The binder, a nanobody (VHH), covered a largely hydrophobic patch of strands, bordered by loops and helices, on the toxin component of an Actinomycetota toxin-antitoxin system (possibly one domain of it). All structures and outcomes below came from computational prediction and may differ from real binding.

Target: MASERVFVLDQVPQRHPNVTKDDAATAWNHCLACTPAFDKDPDRYIAIGIDGKGRYVELVVIRKPGGLWLVIHAQTPPEQDIKRRLGFGRGN

Starting nanobody: QVQLVESGGGSVQAGGSLRLSCAASGVISSIMNMGWFRQAPGKQREFVAAIFVKTGITYYADSVKGRFTITRDNAKNTMYLQMDSLKPEDTAVYYCNALVFLPGQPPENYWGQGTQVTVSS

Folding the sequences together gives this model.
């Protein structure tokens, strides 16, 4: 994603210490599936990507002006509900 | 826009093999990855395999690892899924998927029409 920037909030590793900021950013840059969250925030997306350790990482991202993606949540393994919404049924 | 056309589905006996193809056309320079998902009747769509266009790195669902192989021919913009040691549980409609990222736009999934794979006992 050439011209696009990724910023990971401090709360991500604070809430899920097994997912560092670099892990989350890598997973977003290796996104396998992404869809609008279809909640109250039209700029919010849910995704599953692969980090540098080969793990499936669930992500919540917000699209910001200026070509910025803000990662507000990351965890591994992904929750079952998120896996179903994105077409991931089994595995990591 | 990206258009995806699958082919290669069919019926085989358990233990058999099939090879699916997915040809991509349109604004293909923005494709980040291509992959396969499948959906059996009454079930939700599930991930099968993916390949990242720039690096060639691949990922597989646990249920198919060691039996399925995803590859891509960059010159033809065509992705393949070699399916070996097929089981009745692999019976599904298989969908080609491409994740596209254009600058200034949200990521977008493109889907093919689907191709039926039926594996009989």
């Amino acid at each position: 994603m050439a011209s696009e920037r990724v910023f990971v909030l401090d709360q991500v590793p604070q809430r899920h210490p097994n997912v560092t900021k670099d892990d989350a950013a890598t997973a977003w840059n290796h996104c396998l599936a992404c869809t609008p969250a279809f909640d109250k925030d039209p700029d919010r997306y849910i995704a599953i990507g692969i980090d540098g350790k080969g793990r499936y990482v669930e992500l919540v991202v917000i699209r910001k002006p200026g070509g910025l993606w803000l990662v507000i949540h990351a965890q591994t393994p992904p929750e079952q509900d998120i896996k179903r919404r994105l077409g991931f049924g089994r595995g990591n | 826009q990206v258009q995806l056309v699958e082919s290669g589905g069919g019926s085989v006996q358990a233990g058999g093999s099939l090879r699916l193809s997915c040809a991509a056309s349109g604004v293909i320079s923005s494709i980040m990855n291509m992959g396969w998902f499948r959906q059996a009747p009454g079930k939700q769509r599930e991930f099968v395999a993916a390949i990242f266009v720039k690096t060639g790195i691949t990922y597989y669902a646990d249920s198919v690892k060691g039996r399925f192989t995803i590859t891509r021919d960059n010159a033809k913009n065509t992705m393949y899924l070699q399916m070996d040691s097929l089981k009745p549980e692999d019976t599904a409609v298989y969908y080609c998927n491409a994740l596209v990222f254009l600058p200034g736009q949200p990521p977008e999934n493109y889907w093919g029409q689907g191709t039926q794979v039926t594996v009989s006992s």

Residues were numbered sequentially along each chain, without an antibody numbering scheme. Initially, CDR1 and CDR3 flanked target residues 31 to 34, while CDR2 and the framework reached target L32, I50, Y56 and F88. Every substitution was made in the binder, and each design was compared with its parent, the best design up to that point.

## Design 1

Y59->R in CDR2 and F101->V in CDR3 replaced aromatic residues that lay against target I50 and against target M1 and W69, respectively. The design ranked worse than the parent and had no reliable binding mode. Charge beside I50 or lost bulk beside W69 may have contributed.

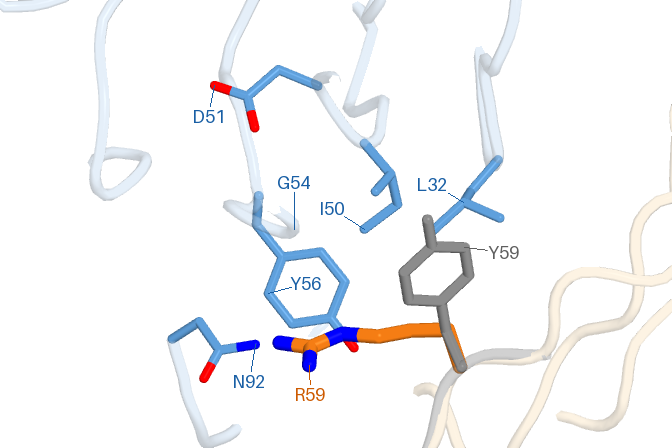
Y59->R overlaid on the parent pose near target L32, I50 and Y56, with old side chains gray, new ones orange and target residues blue. Here and below, any dashes link polar atoms that lie close in one sampled model; the text goes by what most predictions agree on, which may be fewer bonds.

## Design 2

N33->L altered a CDR1 residue hydrogen-bonded to the backbone of target C31, and Y59->E altered the neighbor of target I50. Binding was predicted to be impaired, and placement became uncertain. A leucine side chain cannot form that hydrogen bond, and glutamate, like arginine, probably suited the nonpolar I50 poorly.

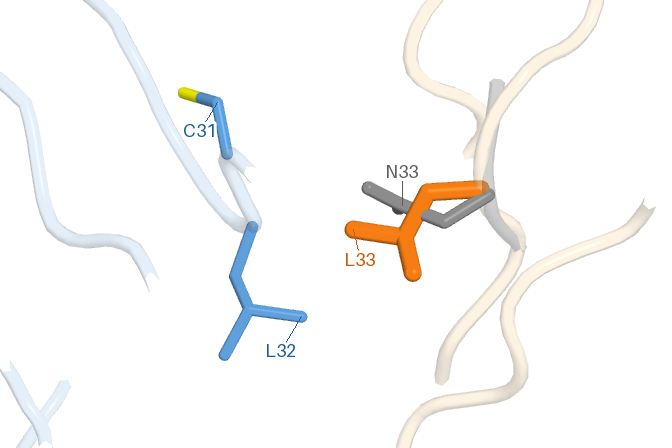
N33->L overlaid on the parent pose, with target C31 and L32.

## Design 3

F101->D and P106->T changed CDR3 residues that touched target M1 and W69, and target Y45, respectively. The pair was predicted to be deleterious. No dependable complex emerged, possibly because aspartate brought charge to a hydrophobic contact or because the loop lost a stiffening proline.

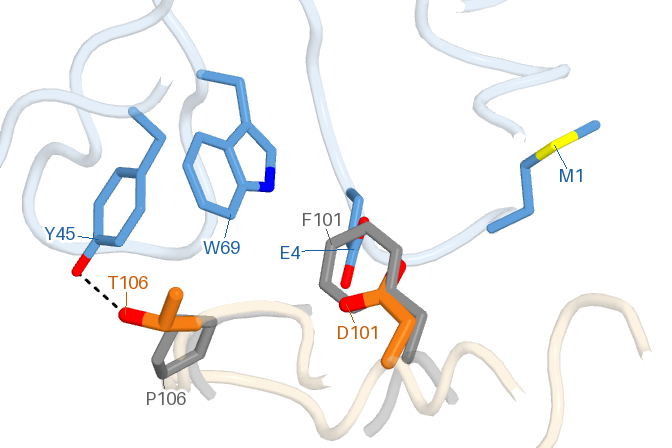
F101->D and P106->T, with target M1, E4, Y45 and W69.

## Design 4

N97->Y and L99->F enlarged CDR3 residues that grazed target L32 and rested on target C31, respectively. This design ranked worse, with its orientation unresolved. The added rings may have crowded the target strand.

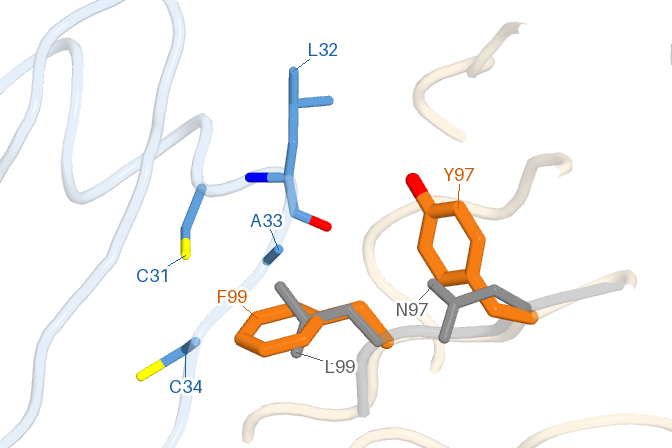
L99->F and N97->Y overlaid on the parent pose, with target residues 31 to 34.

## Design 5

L99->M changed the residue on target C31, and N109->Y replaced a CDR3 hydrogen-bond partner of the target C34 backbone. Together they were predicted to impair binding, and the binder could not be placed reliably. Tyrosine probably could not reproduce the reach and geometry of the asparagine amide.

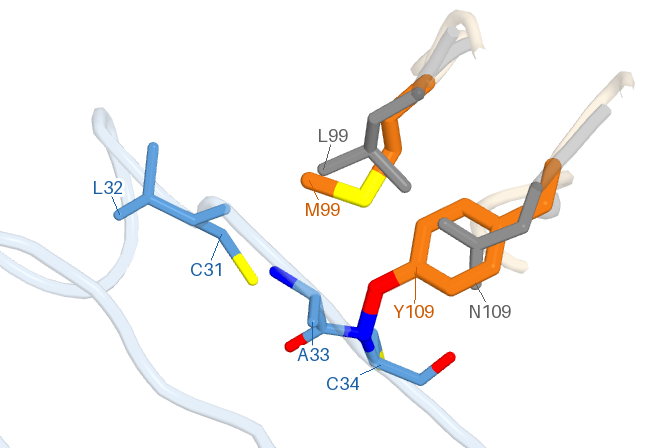
L99->M and N109->Y, with target residues 31 to 34.

## Design 6

L99->G and F101->G removed side chains that met target C31, M1 and W69. The predicted effect was deleterious, leaving no well-defined complex. The glycines probably both stripped away hydrophobic surface and loosened CDR3.

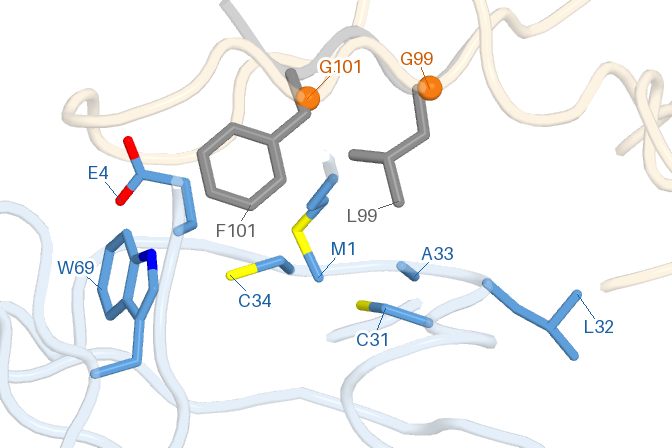
F101->G and L99->G overlaid on the parent pose, with target M1, C31 and W69.

## Design 7

L99->M, at the target C31 contact, was paired with G104->I, at a CDR3 residue only marginally touching target E4 and R63. The design ranked below the parent, and its position was uncertain. Methionine may have fitted less snugly than leucine, or the loop may have needed the backbone freedom of glycine.

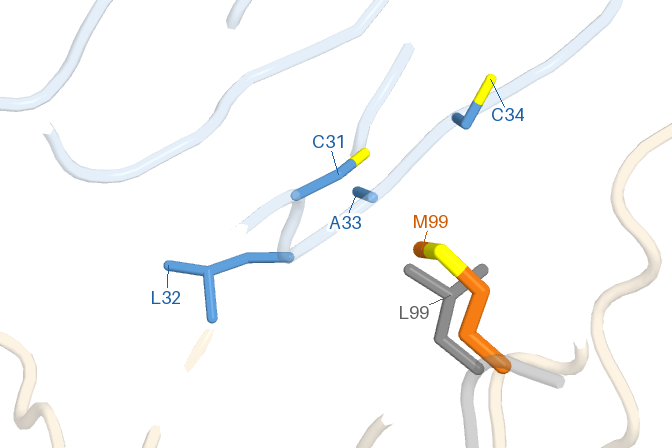
L99->M, with target residues 31 to 34.

## Design 8

A50->S changed a CDR2 residue that brushed target L32, and L99->F changed the one against target C31. Impaired binding was predicted, without a trustworthy arrangement of the chains. Phenylalanine at 99 had now ranked worse with two different partners, which suggested a poor fit without isolating it.

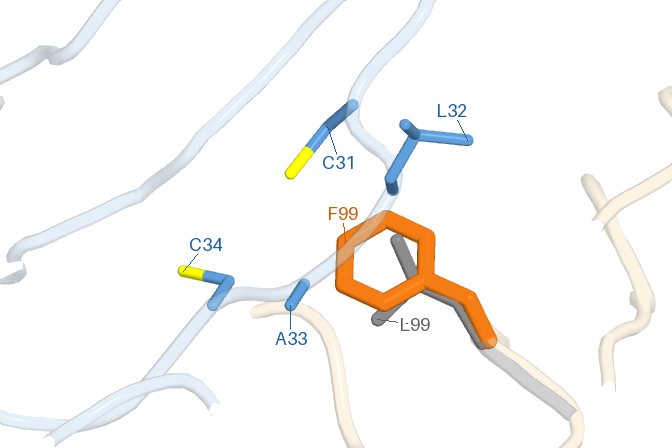
L99->F overlaid on the parent pose, with target residues 31 to 34.

## Design 9

M32->N replaced a CDR1 residue lying against target M1, N29 and C31, while F101->I replaced the ring against target M1 and W69. The combination ranked worse and yielded no credible placement. The shorter, polar asparagine may have lost the contacts of methionine, although either substitution could have been responsible.

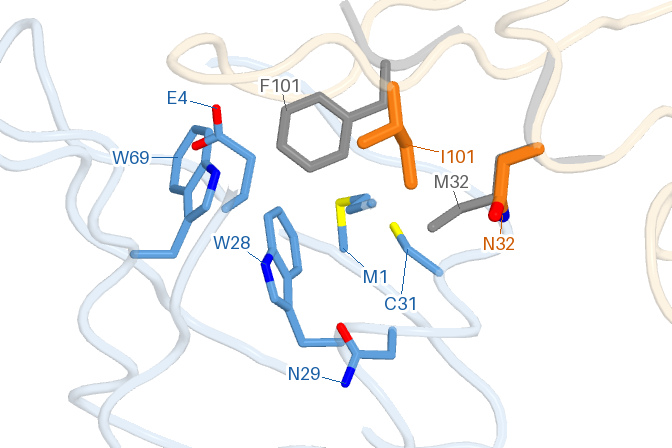
F101->I and M32->N overlaid on the parent pose, with target M1, N29, C31 and W69.

## Design 10

P106->M and P107->Y replaced consecutive CDR3 prolines, the first touching target Y45 and the second target C34 and W69. They were predicted to be deleterious, and the binding mode was left in doubt. The prolines probably shaped the loop while offering compact rings to the target aromatics.

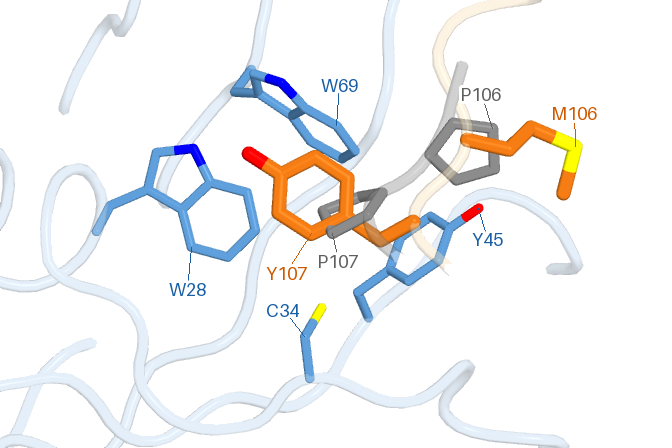
P107->Y and P106->M, with target C34, Y45 and W69.

## Design 11

A50->P altered a glancing contact with target L32, and F101->H altered the contact with target M1 and W69. The design ranked worse, with no convincing complex. Proline may have distorted the binder backbone, and histidine offered a more polar ring to a hydrophobic site.

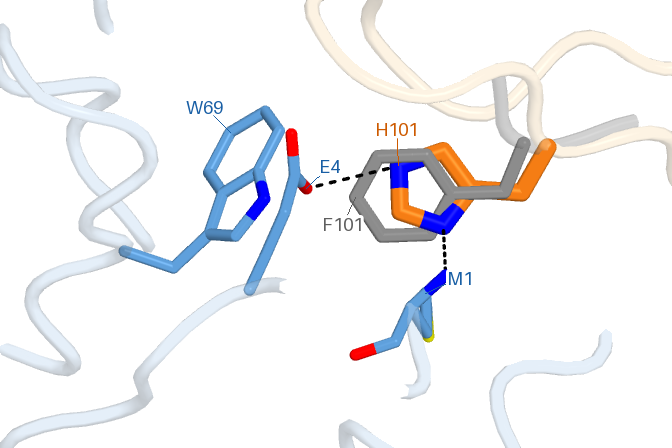
F101->H, with target M1, E4 and W69.

## Design 12

Y59->M and F101->I replaced the aromatic residues against target I50 and against target M1 and W69. This design ranked far better and became the parent.

M59 retained target I50 and added L32 and Y56, while I101 retained target W69 and exchanged M1 for W28 and C31. The backbone of binder G104 gained a hydrogen bond to target R63, and binder P106 shifted from target Y45 to R63. Binder F37 lost its contact with target F88.

Aliphatic side chains of this size apparently nestled into both hydrophobic sites better than the rings had. Neither substitution could be credited alone: F101->I had also appeared in design 9, so any benefit from it depended on its context.

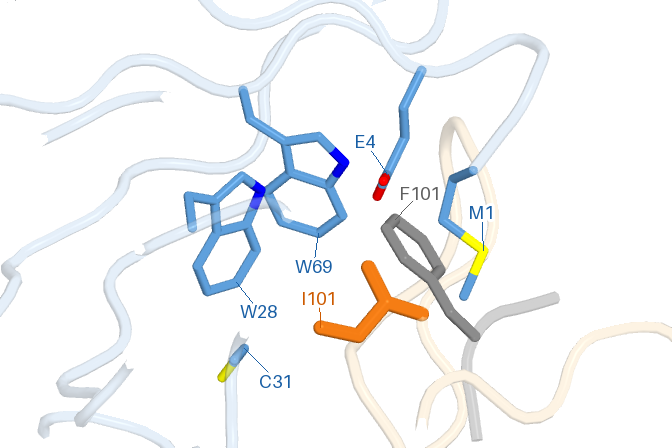
F101->I, with target M1, W28, C31 and W69.

## Design 13

I57->T changed a CDR2 residue that skimmed target H30, and P106->V changed the proline now against target R63. The pair was predicted to be strongly deleterious. T57 made no consistent target contact, and V106 touched target Y45 instead of R63, suggesting that proline had helped position the loop.

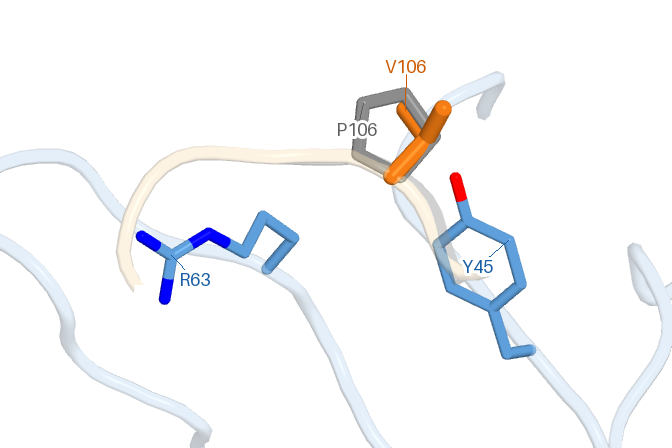
P106->V, with target Y45 and R63.

## Design 14

Q105->N shortened a CDR3 residue at the fringe of target R63 and W69, and N109->T changed the residue hydrogen-bonded to the target C34 backbone. The design ranked worse. The binder sat differently, with a backbone-to-backbone hydrogen bond between N105 and target N29, and T109 against target Y45. Losing the C34 bond may have freed it to shift.

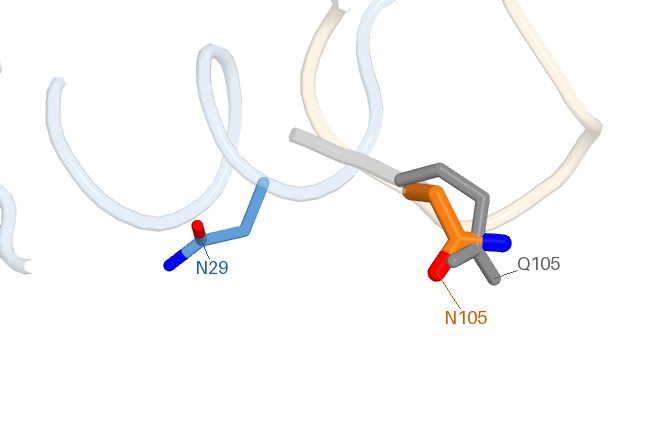
Q105->N beside target N29, with the parent superposed on the variant pose.

## Design 15

L99->I and L102->I exchanged CDR3 leucines for their isomer, the first lying on target C31 and the second lightly touching target E4 and W69. Binding was predicted to be greatly impaired, and placement was unreliable. Size and hydrophobicity were preserved, which pointed to side-chain shape or backbone preference.

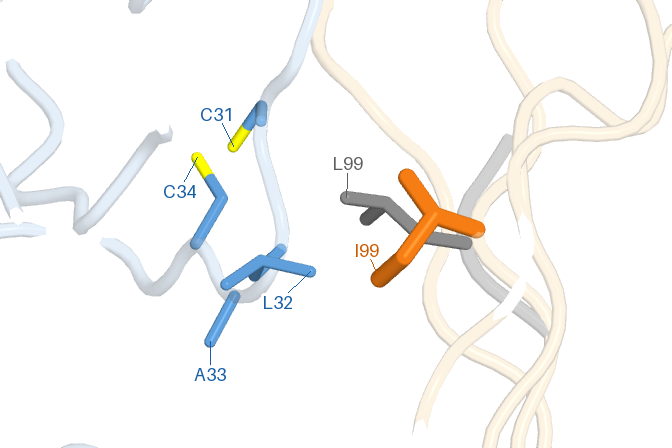
L99->I overlaid on the parent pose, with target residues 31 to 34.

## Design 16

L99->I was combined with P106->T, changing the contacts with target C31 and R63. The design ranked far worse and lacked a dependable orientation. Both residues now branched close to the backbone, which may have distorted CDR3.

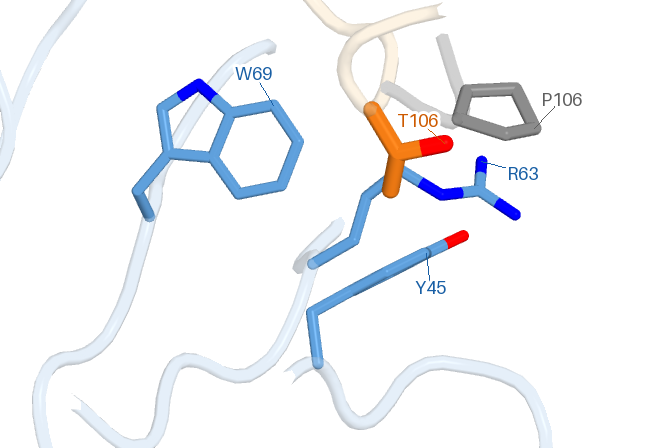
P106->T overlaid on the parent pose, with target Y45, R63 and W69.

## Design 17

F52->M replaced a CDR2 ring spanning target H30, C31 and L32, and Q105->R replaced a residue in slight contact with target R63 and W69. A strongly deleterious effect was predicted, with no secure placement. Methionine may have covered that stretch less well, and the new arginine may have been repelled by target R63.

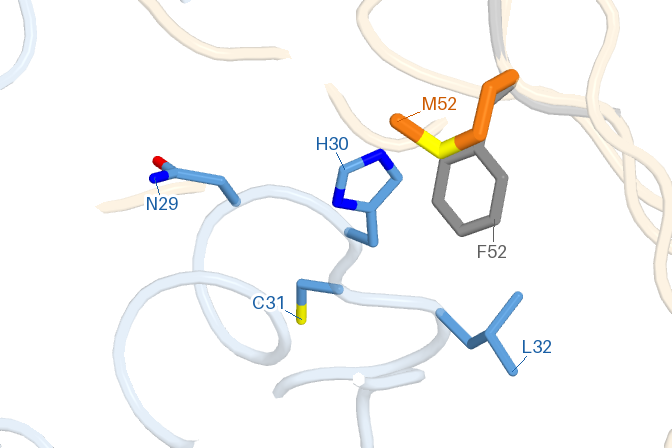
F52->M overlaid on the parent pose, with target H30, C31 and L32.

## Design 18

I57->L and L102->D changed peripheral residues that grazed target H30 and target E4 and W69, respectively. They were predicted to improve binding, and the design became the parent. Both new residues kept the same faint contacts, while binder L99 gained contact with target C34. These contacts did not clearly explain the result, particularly as D102 lay near the like-charged target E4.

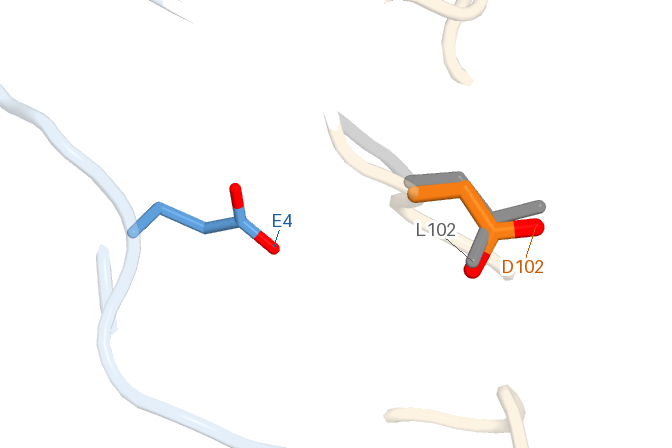
L102->D, with target E4.

## Design 19

M32->V shortened the residue against target N29 and C31, and L99->A shortened the one against target C31, A33 and C34. The design ranked far worse, and the complex was poorly defined. Trimming both probably left target C31 and the adjoining strand inadequately covered.

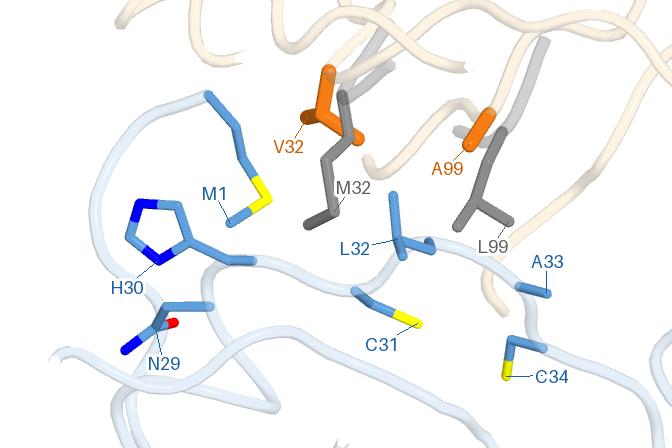
M32->V and L99->A overlaid on the parent pose, with target N29, C31, A33 and C34.

## Final design and target preferences

Design 18 was the best overall, carrying I57->L, Y59->M, F101->I and L102->D. It ranked far better than the starting nanobody, although its predicted interface was only moderately confident.

Final nanobody: QVQLVESGGGSVQAGGSLRLSCAASGVISSIMNMGWFRQAPGKQREFVAAIFVKTGLTMYADSVKGRFTITRDNAKNTMYLQMDSLKPEDTAVYYCNALVIDPGQPPENYWGQGTQVTVSS

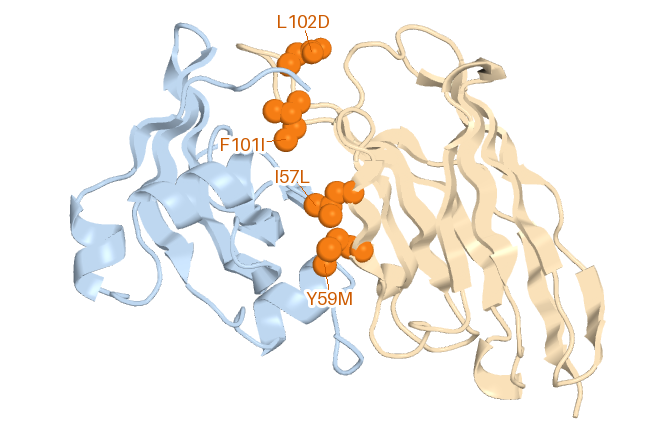
The final complex, with the target pale blue, the binder pale orange and side chains differing from the start as orange spheres.

The predictions favored close hydrophobic coverage of target residues 31 to 34 and their surroundings. Binder M32, F52 and L99 surrounded target C31. Methionine at binder position 59 suited target L32, I50 and Y56, and, alongside it, isoleucine at 101 suited target W28, C31 and W69. Binder P106 met target R63, and binder P107 met target C34, Y45 and W69.

Hydrogen bonds complemented this surface. Binder N33 engaged the backbone of target C31 and L32, and binder N109 that of target C34, while the backbones of binder G104 and F47 bonded to target R63 and G87, respectively.

The predictions disfavored charge at binder position 59, polar or smaller residues than isoleucine at 101, and replacement of M32, F52, the two asparagines or the two prolines. Every design that replaced L99 ranked worse, whether with a larger, smaller or similar side chain. Because substitutions always came in pairs, these preferences remained inferences, and the best-supported one was to keep leucine at 99.